User: The target is a bacterial pentapeptide repeat protein.

Target sequence: MSNIDELLQLTLASKCQDGVNFSEYDLKGISLNGITFIFGVLNEVILEKSELIDLNFTQASLVDANFYKARIKNVDFGNANLNNANFEEATLVDCVFKNASLENANFTMANLKGCMFRGSNLNHSNFSAGKLENCDFSFARMMYSYCRSAEINTCKLNGTNARGSDFGFVKFRDSDLKSAVFKYTDFNSTTFRDSNLSFANFIGAEMKDAVCKDNQMEEANLEGADLTYANFEKSNMRNAFFLEANLHGTNFNQTNLKNAYFVDANISKAVMKDAVLENTILE

Starting minibinder sequence: KMSNKIRFEFWKYLKSQGMSKDDIKLLLDTIDDGYGYGDEDEERKERRKLRDKLFQDFLKYKK

Backbone model:
């Protein structure tokens, strides 16, 4: 009814909605600009196809909120609870999720640019087929997440914990993954370009057919990883750890493997033309 | 946090003490394992305690 919609619009014209309860409200297609919802309660709110600009949701509760196909710019979700929120096909630009809870959040096919997830809980989240540019996931928890076929450009995953996640067919470019935890993560057919993987933990990872040429991987731990037909050509893998790794058909041509550990690794059909093999450790 | 060099030396020490490869793998999986406070069961806590004890023994062995 138009009077109810008009009253709702007048209410939201106020720029301060702190602590107000909008749970289960249907705000599909709404345009909101410059409003604060600090400590707001917006569980199950419908913001599908909305335009959200310059909002403050810090410390808000947004459990099961629906942002499907929303356009979201310069919105602060710091310390918010966004568990199970749906951002499928959303566009997010310069949004802040510092220390937010995003467990089971759905970012499938989302386009993210300049978003900050530092310290957030993204366990079981889904970024599959997403496009991430200039995002910061430093020290985020992303265990058991899904990122399959995502494009990840100029992102920071420093110290990110992605244990048990699916990164198959991902394309990384110009990204910093230093000291990230990727134990038991799927990287099959993933490409890393111009990226820093130094000190990253790939214990037990699946990396069949991964392409990791011209990368920094000093001190990477690939113990027990499956690197069948992976390509590390021209990478810096000084002090890398391959204990019990499967290196069948792995391409190490022109790779720096100085002081690398190959104890109990399967090196059948591995190629190492022009590799630096000084002080490799076989037992 | 633990360098690959130190991890390998600890692995060799554990093997020299008669620990099986599978047991060593389970023990060392507690290092940088990604589990935060409250995420682990009692078996994992006990494994971490054993790891810490054996690492102290390793440091003495290393001299």
């Amino acid at each position: 009814m138009s009077n109810i919609d008009e009253l709702l619009q007048l209410t939201l014209a106020s720029k301060c909605q702190d602590g107000v309860n909008f749970s289960e409200y249907d705000l599909k297609g709404i345009s909101l600009n410059g409003i604060t919802f600090i400590f707001g309660v917006l569980n199950e709110v419908i913001l599908e196809k909305s335009e959200l600009i310059d909002l403050n949701f810090t410390q808000a509760s947004l459990v099961d909120a629906n942002f499907y196909k929303a356009r979201i710019k310069n919105v602060d979700f710091g310390n918010a609870n966004l568990n199970n929120a749906n951002f499928e096909e959303a566009t997010l630009v310069d949004c802040v999720f510092k220390n937010a809870s995003l467990e089971n959040a759905n970012f499938t096919m989302a386009n993210l640019k300049g978003c900050m997830f530092r310290g957030s809980n993204l366990n079981h989240s889904n970024f599959s087929a997403g496009k991430l540019e200039n995002c910061d996931f430093s020290f985020a928890r992303m265990m058991y997440s899904y990122c399959r076929s995502a494009e990840i450009n100029t992102c920071k995953l420093n110290g990110t914990n992605a244990r048990g996640s699916d990164f198959g067919f991902v394309k990384f470019r110009d990204s910093d993954l230093k000291s990230a935890v990727f134990k038991y993560t799927d990287f099959n057919s993933t490409t890393f370009r111009d990226s820093n993987l130094s000190f990253a933990n790939f214990i037990g990872a699946e990396m069949k057919d991964a392409v990791c040429k011209d990368n920094q991987m000093e001190e990477a731990n690939l113990e027990g990883a499956d690197l069948t037909y992976a390509n590390f050509e021209k990478s810096n893998m000084r002090n890398a750890f391959f204990l019990e790794a499967n290196l069948h058909g792995t391409n190490f041509n022109q790779t720096n493997l100085k002081n690398a550990y190959f104890v109990d690794a399967n090196i059948s059909k591995a190629v190492m033309k022009d590799a630096v093999l000084e002080n490799t450790i076989l037992e | 946090k633990m360098s690959n060099k130190i991890r390998f030396e600890f692995w060799k020490y554990l093997k020299s003490q008669g620990m099986s490869k599978d047991d060593i793998k389970l023990l060392l999986d507690t290092i940088d394992d990604g589990y935060g406070y409250g995420d682990e069961d009692e078996e994992r806590k006990e494994r971490r305690k054993l790891r810490d004890k054996l690492f102290q023994d390793f440091l003495k062995y290393k001299k």

Reply: The structures and binding effects discussed here are model predictions, not experimental results.

User: What does F8Y/W11Y do? Binder Phe8 rests against target Phe241, Tyr261, Val263 and Ile281, and binder Trp11 against Leu243 and Val263.

Reply: It is expected to hurt. The mutant cannot be placed reliably, so its contacts are unknown, but the added hydroxyls or smaller ring at 11 may suit this hydrophobic patch poorly.

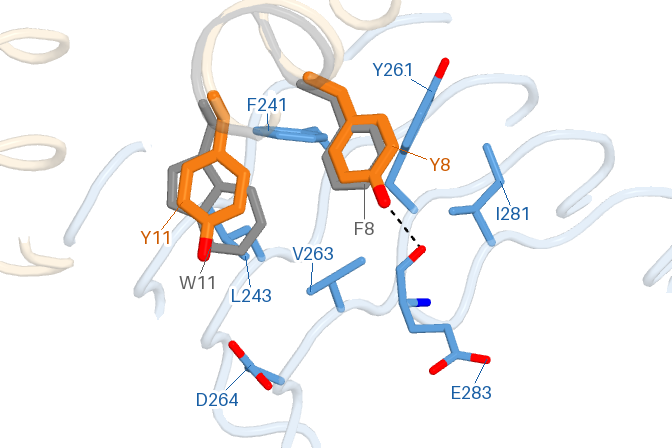
F8Y/W11Y near target Phe241, Leu243 and Val263, with old side chains gray, new ones orange and target residues blue. Each close-up shows one of several predicted models, with close polar atoms joined by dashes; the text goes by what most predictions agree on, which may be fewer bonds.

User: And R7F/D29E/D32V/Y35E? Binder Arg7 pairs with target Glu223, and Asp29 with target Arg163 and Lys183. Asp32 grazes the surface, while Tyr35 meets target Tyr144 and Arg163.

Reply: This is expected to hurt badly, and no dependable binding mode emerges. Disturbed salt bridges could contribute, though no single mutation can be blamed.

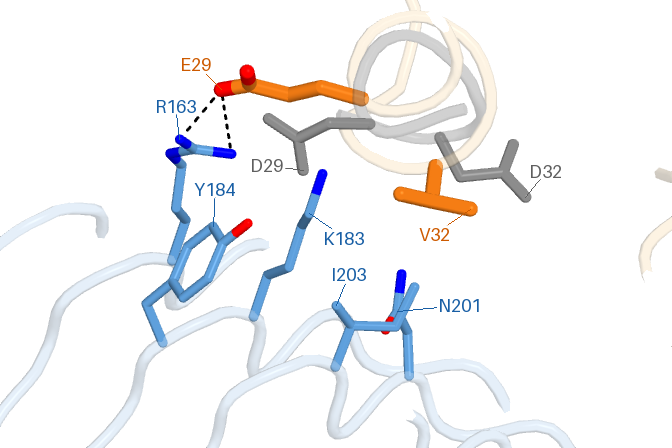
D29E/D32V near target Arg163, Lys183 and Tyr184.

User: What about N4Y/K21R/L28P/R44A? Binder Asn4 hydrogen-bonds to the target backbone at Glu219, Ala220 and Asn239. Lys21 pairs with target Asp264, Leu28 has no lasting contact, and Arg44 lies near target Arg163.

Reply: These are expected to hurt severely, leaving the docking uncertain. Tyrosine probably cannot reproduce asparagine's compact hydrogen bonding, and proline may break helix 2.

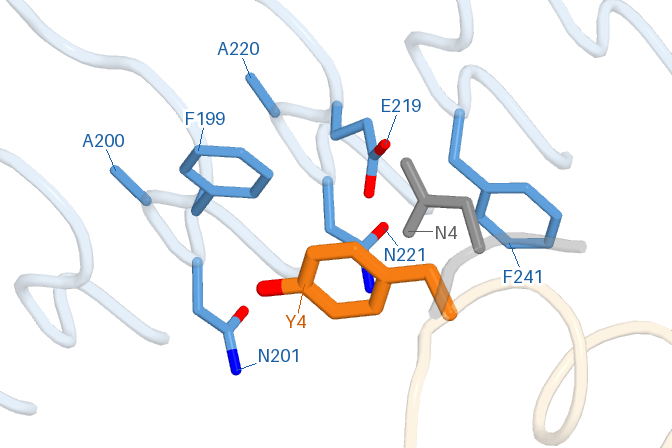
N4Y near target Glu219, Ala220 and Phe241.

User: How does R7L/F8Y fare? Both original helix 1 residues touch target Phe241.

Reply: It is expected to make little difference, so the parent stays. Leu7 keeps that contact without the salt bridge, while Tyr8 hydrogen-bonds to the backbone of target Glu283. The changes may offset each other, or each may matter little.

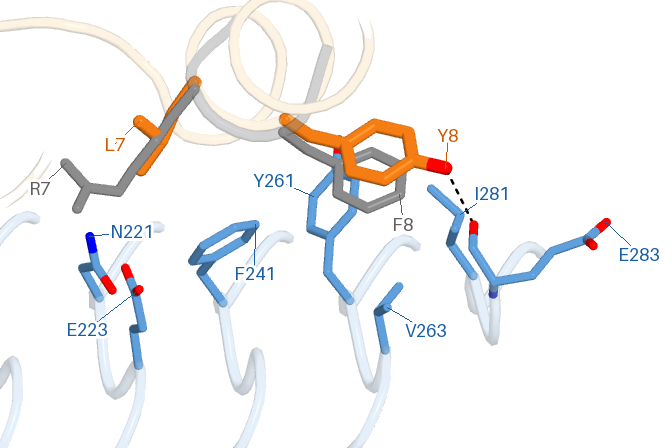
R7L/F8Y near target Glu223, Phe241 and Glu283.

User: And K5Y/I31L/D32E? Binder Lys5 and Asp32 only brush the target, while Ile31 bonds through its backbone to target Lys183.

Reply: The combination is expected to hurt greatly. Without a trustworthy modelled complex, contacts cannot explain why.

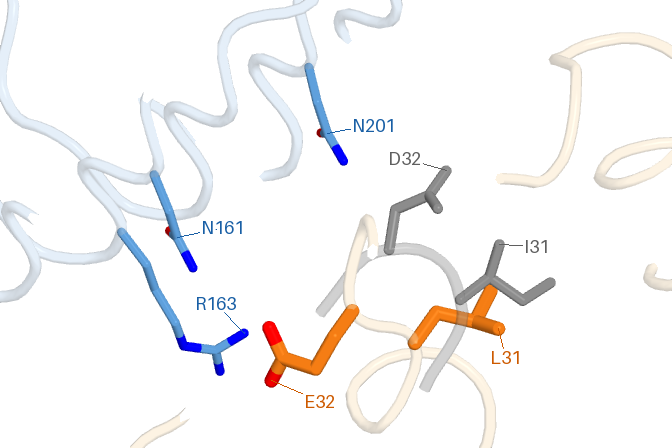
I31L/D32E near target Asn161, Arg163 and Asn201.

User: What of K5A/D29P/D39N? Binder Lys5 is peripheral, Asp29 engages target Arg163, Lys183 and Tyr184, and Asp39 pairs with target Arg141.

Reply: It too is expected to hurt badly, with no reliable placement. Removing two carboxylates facing a basic surface is a plausible cause, as is proline distorting helix 2.

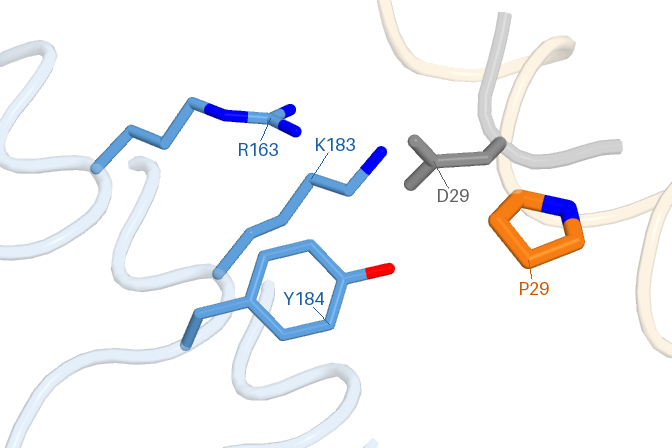
D29P near target Arg163, Lys183 and Tyr184.

User: What happens with Y35P/Y37D in the binder's loop? Tyr35 touches target Tyr144 and Arg163, and Tyr37 has no consistent partner.

Reply: This mutant is expected to help and becomes the parent. Pro35 nestles against target Phe139 and Asn161, while Asp37 hydrogen-bonds to Asn161 and forms a salt bridge with target Arg163. Binder Asp33 now pairs with target Lys183. Proline may steady the loop while aspartate complements the nearby positive charge.

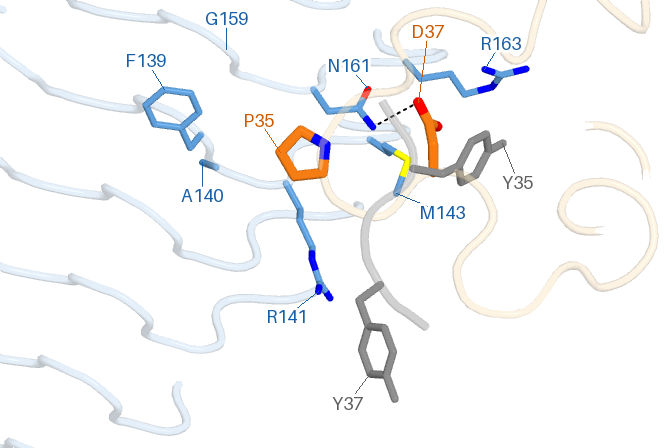
Y35P/Y37D near target Phe139, Asn161 and Arg163, with the old binder overlaid on the new pose.

User: From that parent, what about R7I/F8Y/D33P? Binder Arg7 and Asp33 pair with target Glu223 and Lys183, and Phe8 sits on the hydrophobic patch.

Reply: It is expected to hurt considerably. Ile7 and Tyr8 still touch target Phe241, but Pro33 makes little contact, and binder Ile31 and Asp29 lose hydrogen bonds to target Lys183 and Tyr184. Since the similar R7L/F8Y is neutral, D33P is the likeliest cause.

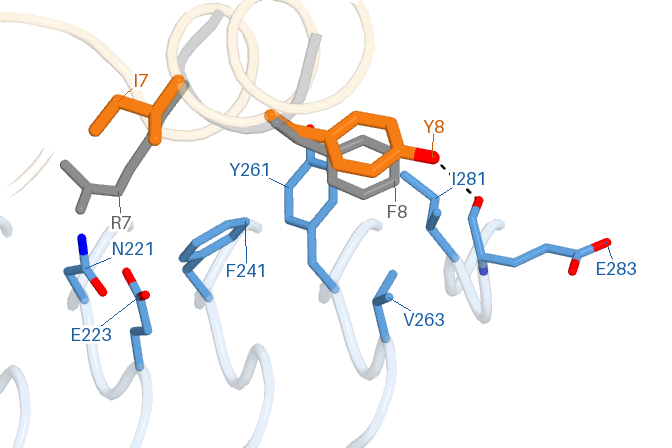
R7I/F8Y near target Phe241, Tyr261 and Glu283.

User: And F8Y/W11Y/P35D/D37Y? The binder's Phe8 and Trp11 cover the hydrophobic patch, while Pro35 and Asp37 engage target Phe139, Asn161 and Arg163.

Reply: Together they are expected to hurt a great deal. Tyr8 preserves its packing, but Tyr11 loses target Val263, Asp35 disengages, and Tyr37 leans on target Arg163 without a salt bridge. Losses in both regions probably add up.

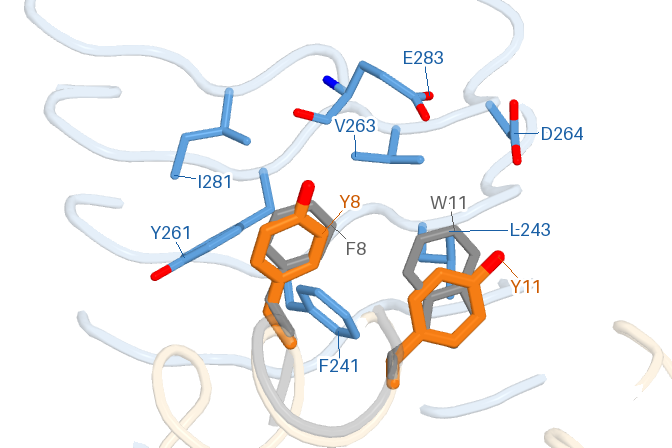
F8Y/W11Y near target Leu243, Tyr261 and Val263.

User: How about F8W/K21G? Binder Phe8 lies on that patch, and Lys21 now pairs with target Glu244.

Reply: The pair is expected to hurt. Trp8 trades target Ile281 for Glu283, Gly21 loses the salt bridge, and binder Trp11 slips off target Val263. The bulkier ring may displace its neighbor, and glycine may loosen helix 2.

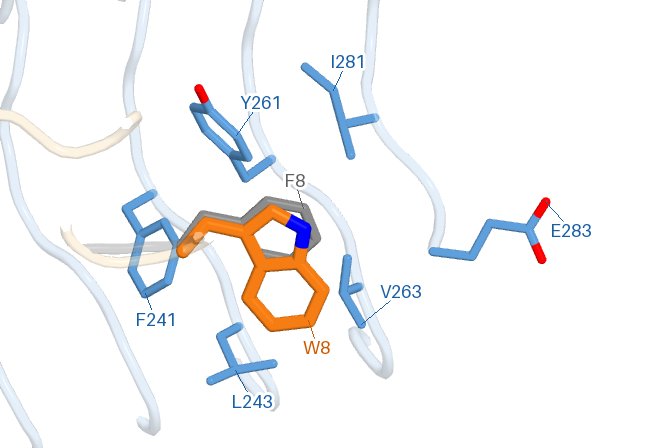
F8W near target Phe241, Val263 and Ile281.

User: What does R7I/F8Y/D32N do? Binder Arg7 and Phe8 share target Phe241, and Asp32 skims target Val181, Lys183 and Asn201.

Reply: It is expected to help and is carried forward. Ile7 retains Phe241, Tyr8 bonds to the backbone of target Glu283, and Asn32's backbone bonds to target Asn201. Binder Leu28 also reaches target Glu223. The contrast with R7I/F8Y/D33P suggests that the loop mutations separate these outcomes.

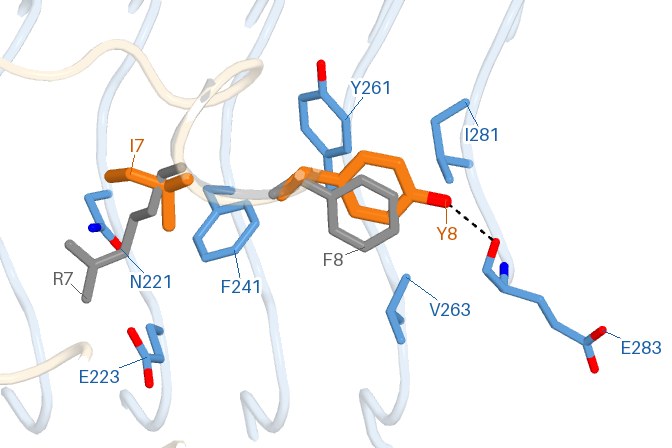
R7I/F8Y near target Phe241, Ile281 and Glu283.

User: And K21R/I31Q? Binder Lys21 touches target Glu244, and Ile31's backbone bonds to target Lys183 and Asn201.

Reply: Against the new parent, this is expected to hurt badly. Arg21 forms a salt bridge with Glu244, but Gln31 loses the Asn201 bond and binder Leu28 leaves target Glu223. Isoleucine's branched shape may support the loop, which would also fit the poor mutant containing I31L, though neither isolates it.

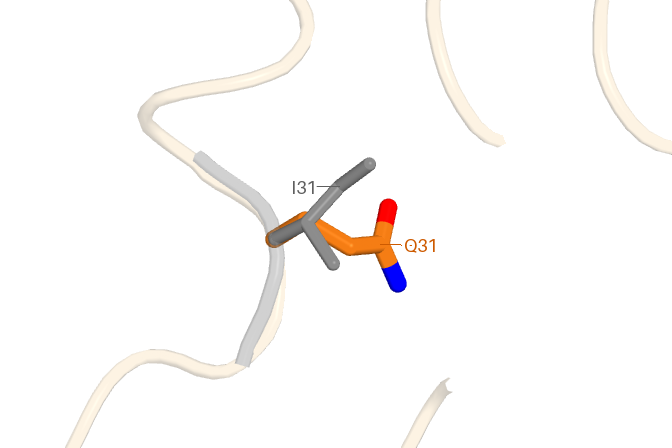
I31Q, with no target residue close enough to draw.

User: What about D37Y/Y61S? Binder Asp37 engages target Asn161 and Arg163, while Tyr61 in helix 3 has no regular target partner.

Reply: That is expected to hurt. Ser61 stays uninvolved. Tyr37 touches target Met143 and hydrogen-bonds to Arg163, but gives up the salt bridge and the Asn161 bond. Charge seems more useful here than bulk, although Y61S could affect the fold.

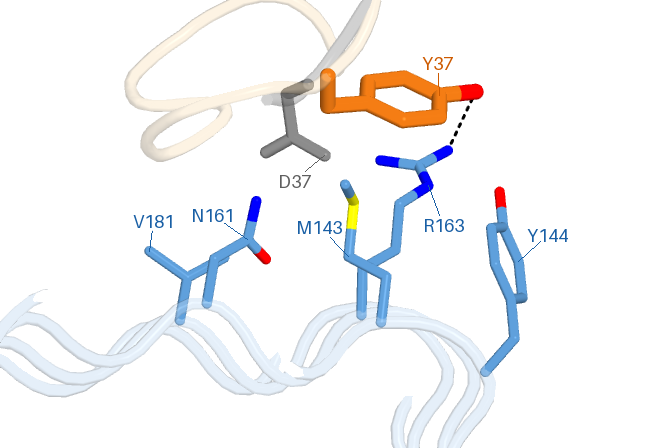
D37Y near target Met143, Asn161 and Arg163.

User: And Y8W/L28V/T30R/D37V? Binder Tyr8 meets target Tyr261, Ile281 and Glu283, Leu28 touches target Glu223, Thr30 grazes target Lys183, and Asp37 pairs with target Arg163.

Reply: These are expected to hurt severely, and the binder's placement becomes unreliable. Removing an acid and adding arginine near basic target residues may contribute, as may the larger ring at 8.

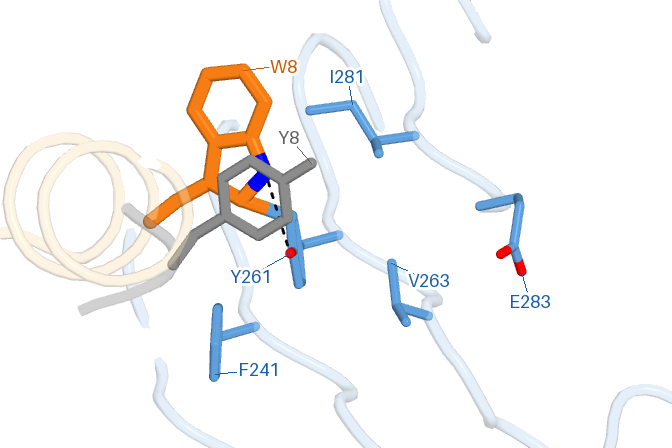
Y8W near target Tyr261, Ile281 and Glu283.

User: How does L26K/E40K/E42P/L59K fare? These binder residues, in helix 2, the loop and helix 3, make no persistent target contact.

Reply: The mutant is expected to help and becomes the parent. The new residues also stay off the target. Binder Tyr8 regains target Phe241, while Lys1 and Asn32 lose hydrogen bonds to target Phe199 and Asn201. These contacts do not explain the gain, which might come from the binder's own conformation.

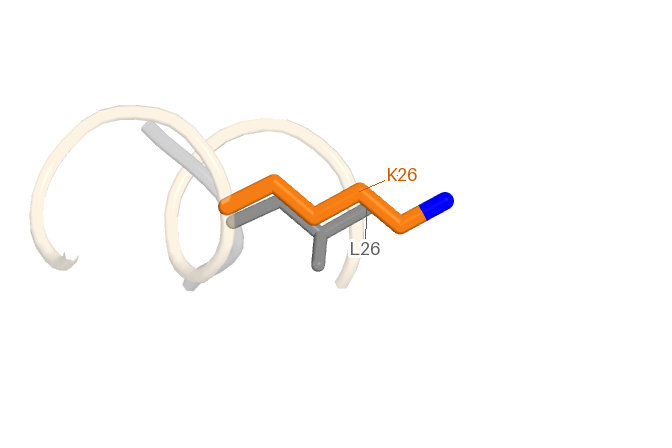
L26K, with no target residue near enough to show.

User: Which design is best overall?

Reply: It carries R7I/F8Y/L26K/D32N/Y35P/Y37D/E40K/E42P/L59K, which together are expected to help greatly over the start, with a confidently predicted interface.

Final sequence: KMSNKIIYEFWKYLKSQGMSKDDIKKLLDTINDGPGDGDKDPERKERRKLRDKLFQDFKKYKK

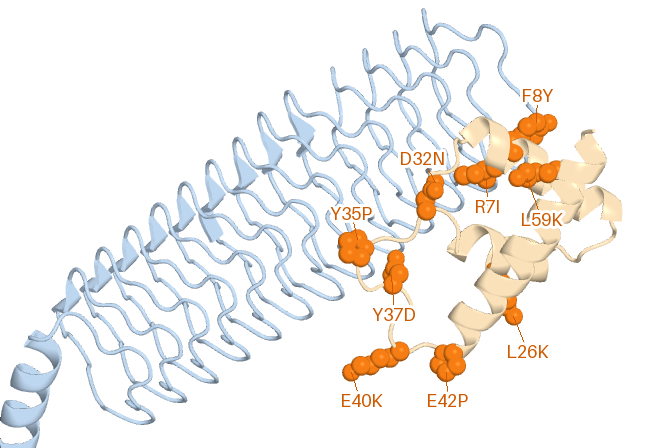
The final complex, with the target pale blue, the binder pale orange and side chains that differ from the start as orange spheres.

User: What does this target want from a binder?

Reply: The predictions favor two contact regions. On binder helix 1, Asn4 offers a small amide to the target backbone, while Ile7, Tyr8 and Trp11 cover the hydrophobic patch around target Phe241 and Val263. Nearby, binder Lys21 supplies a positive charge for target Glu244.

The other region needs acids: binder Asp29, Asp33, Asp37 and Asp39 face target Arg163, Lys183 and Arg141. Among them, binder Pro35 fits against target Phe139, and Ile31 provides a backbone bond.

The predictions disfavor replacing those acids, Asn4 or Ile31, and placing tryptophan at 8, tyrosine at 11 or proline at 28, 29 or 33. Every mutant combines several mutations, so these individual preferences remain inferences.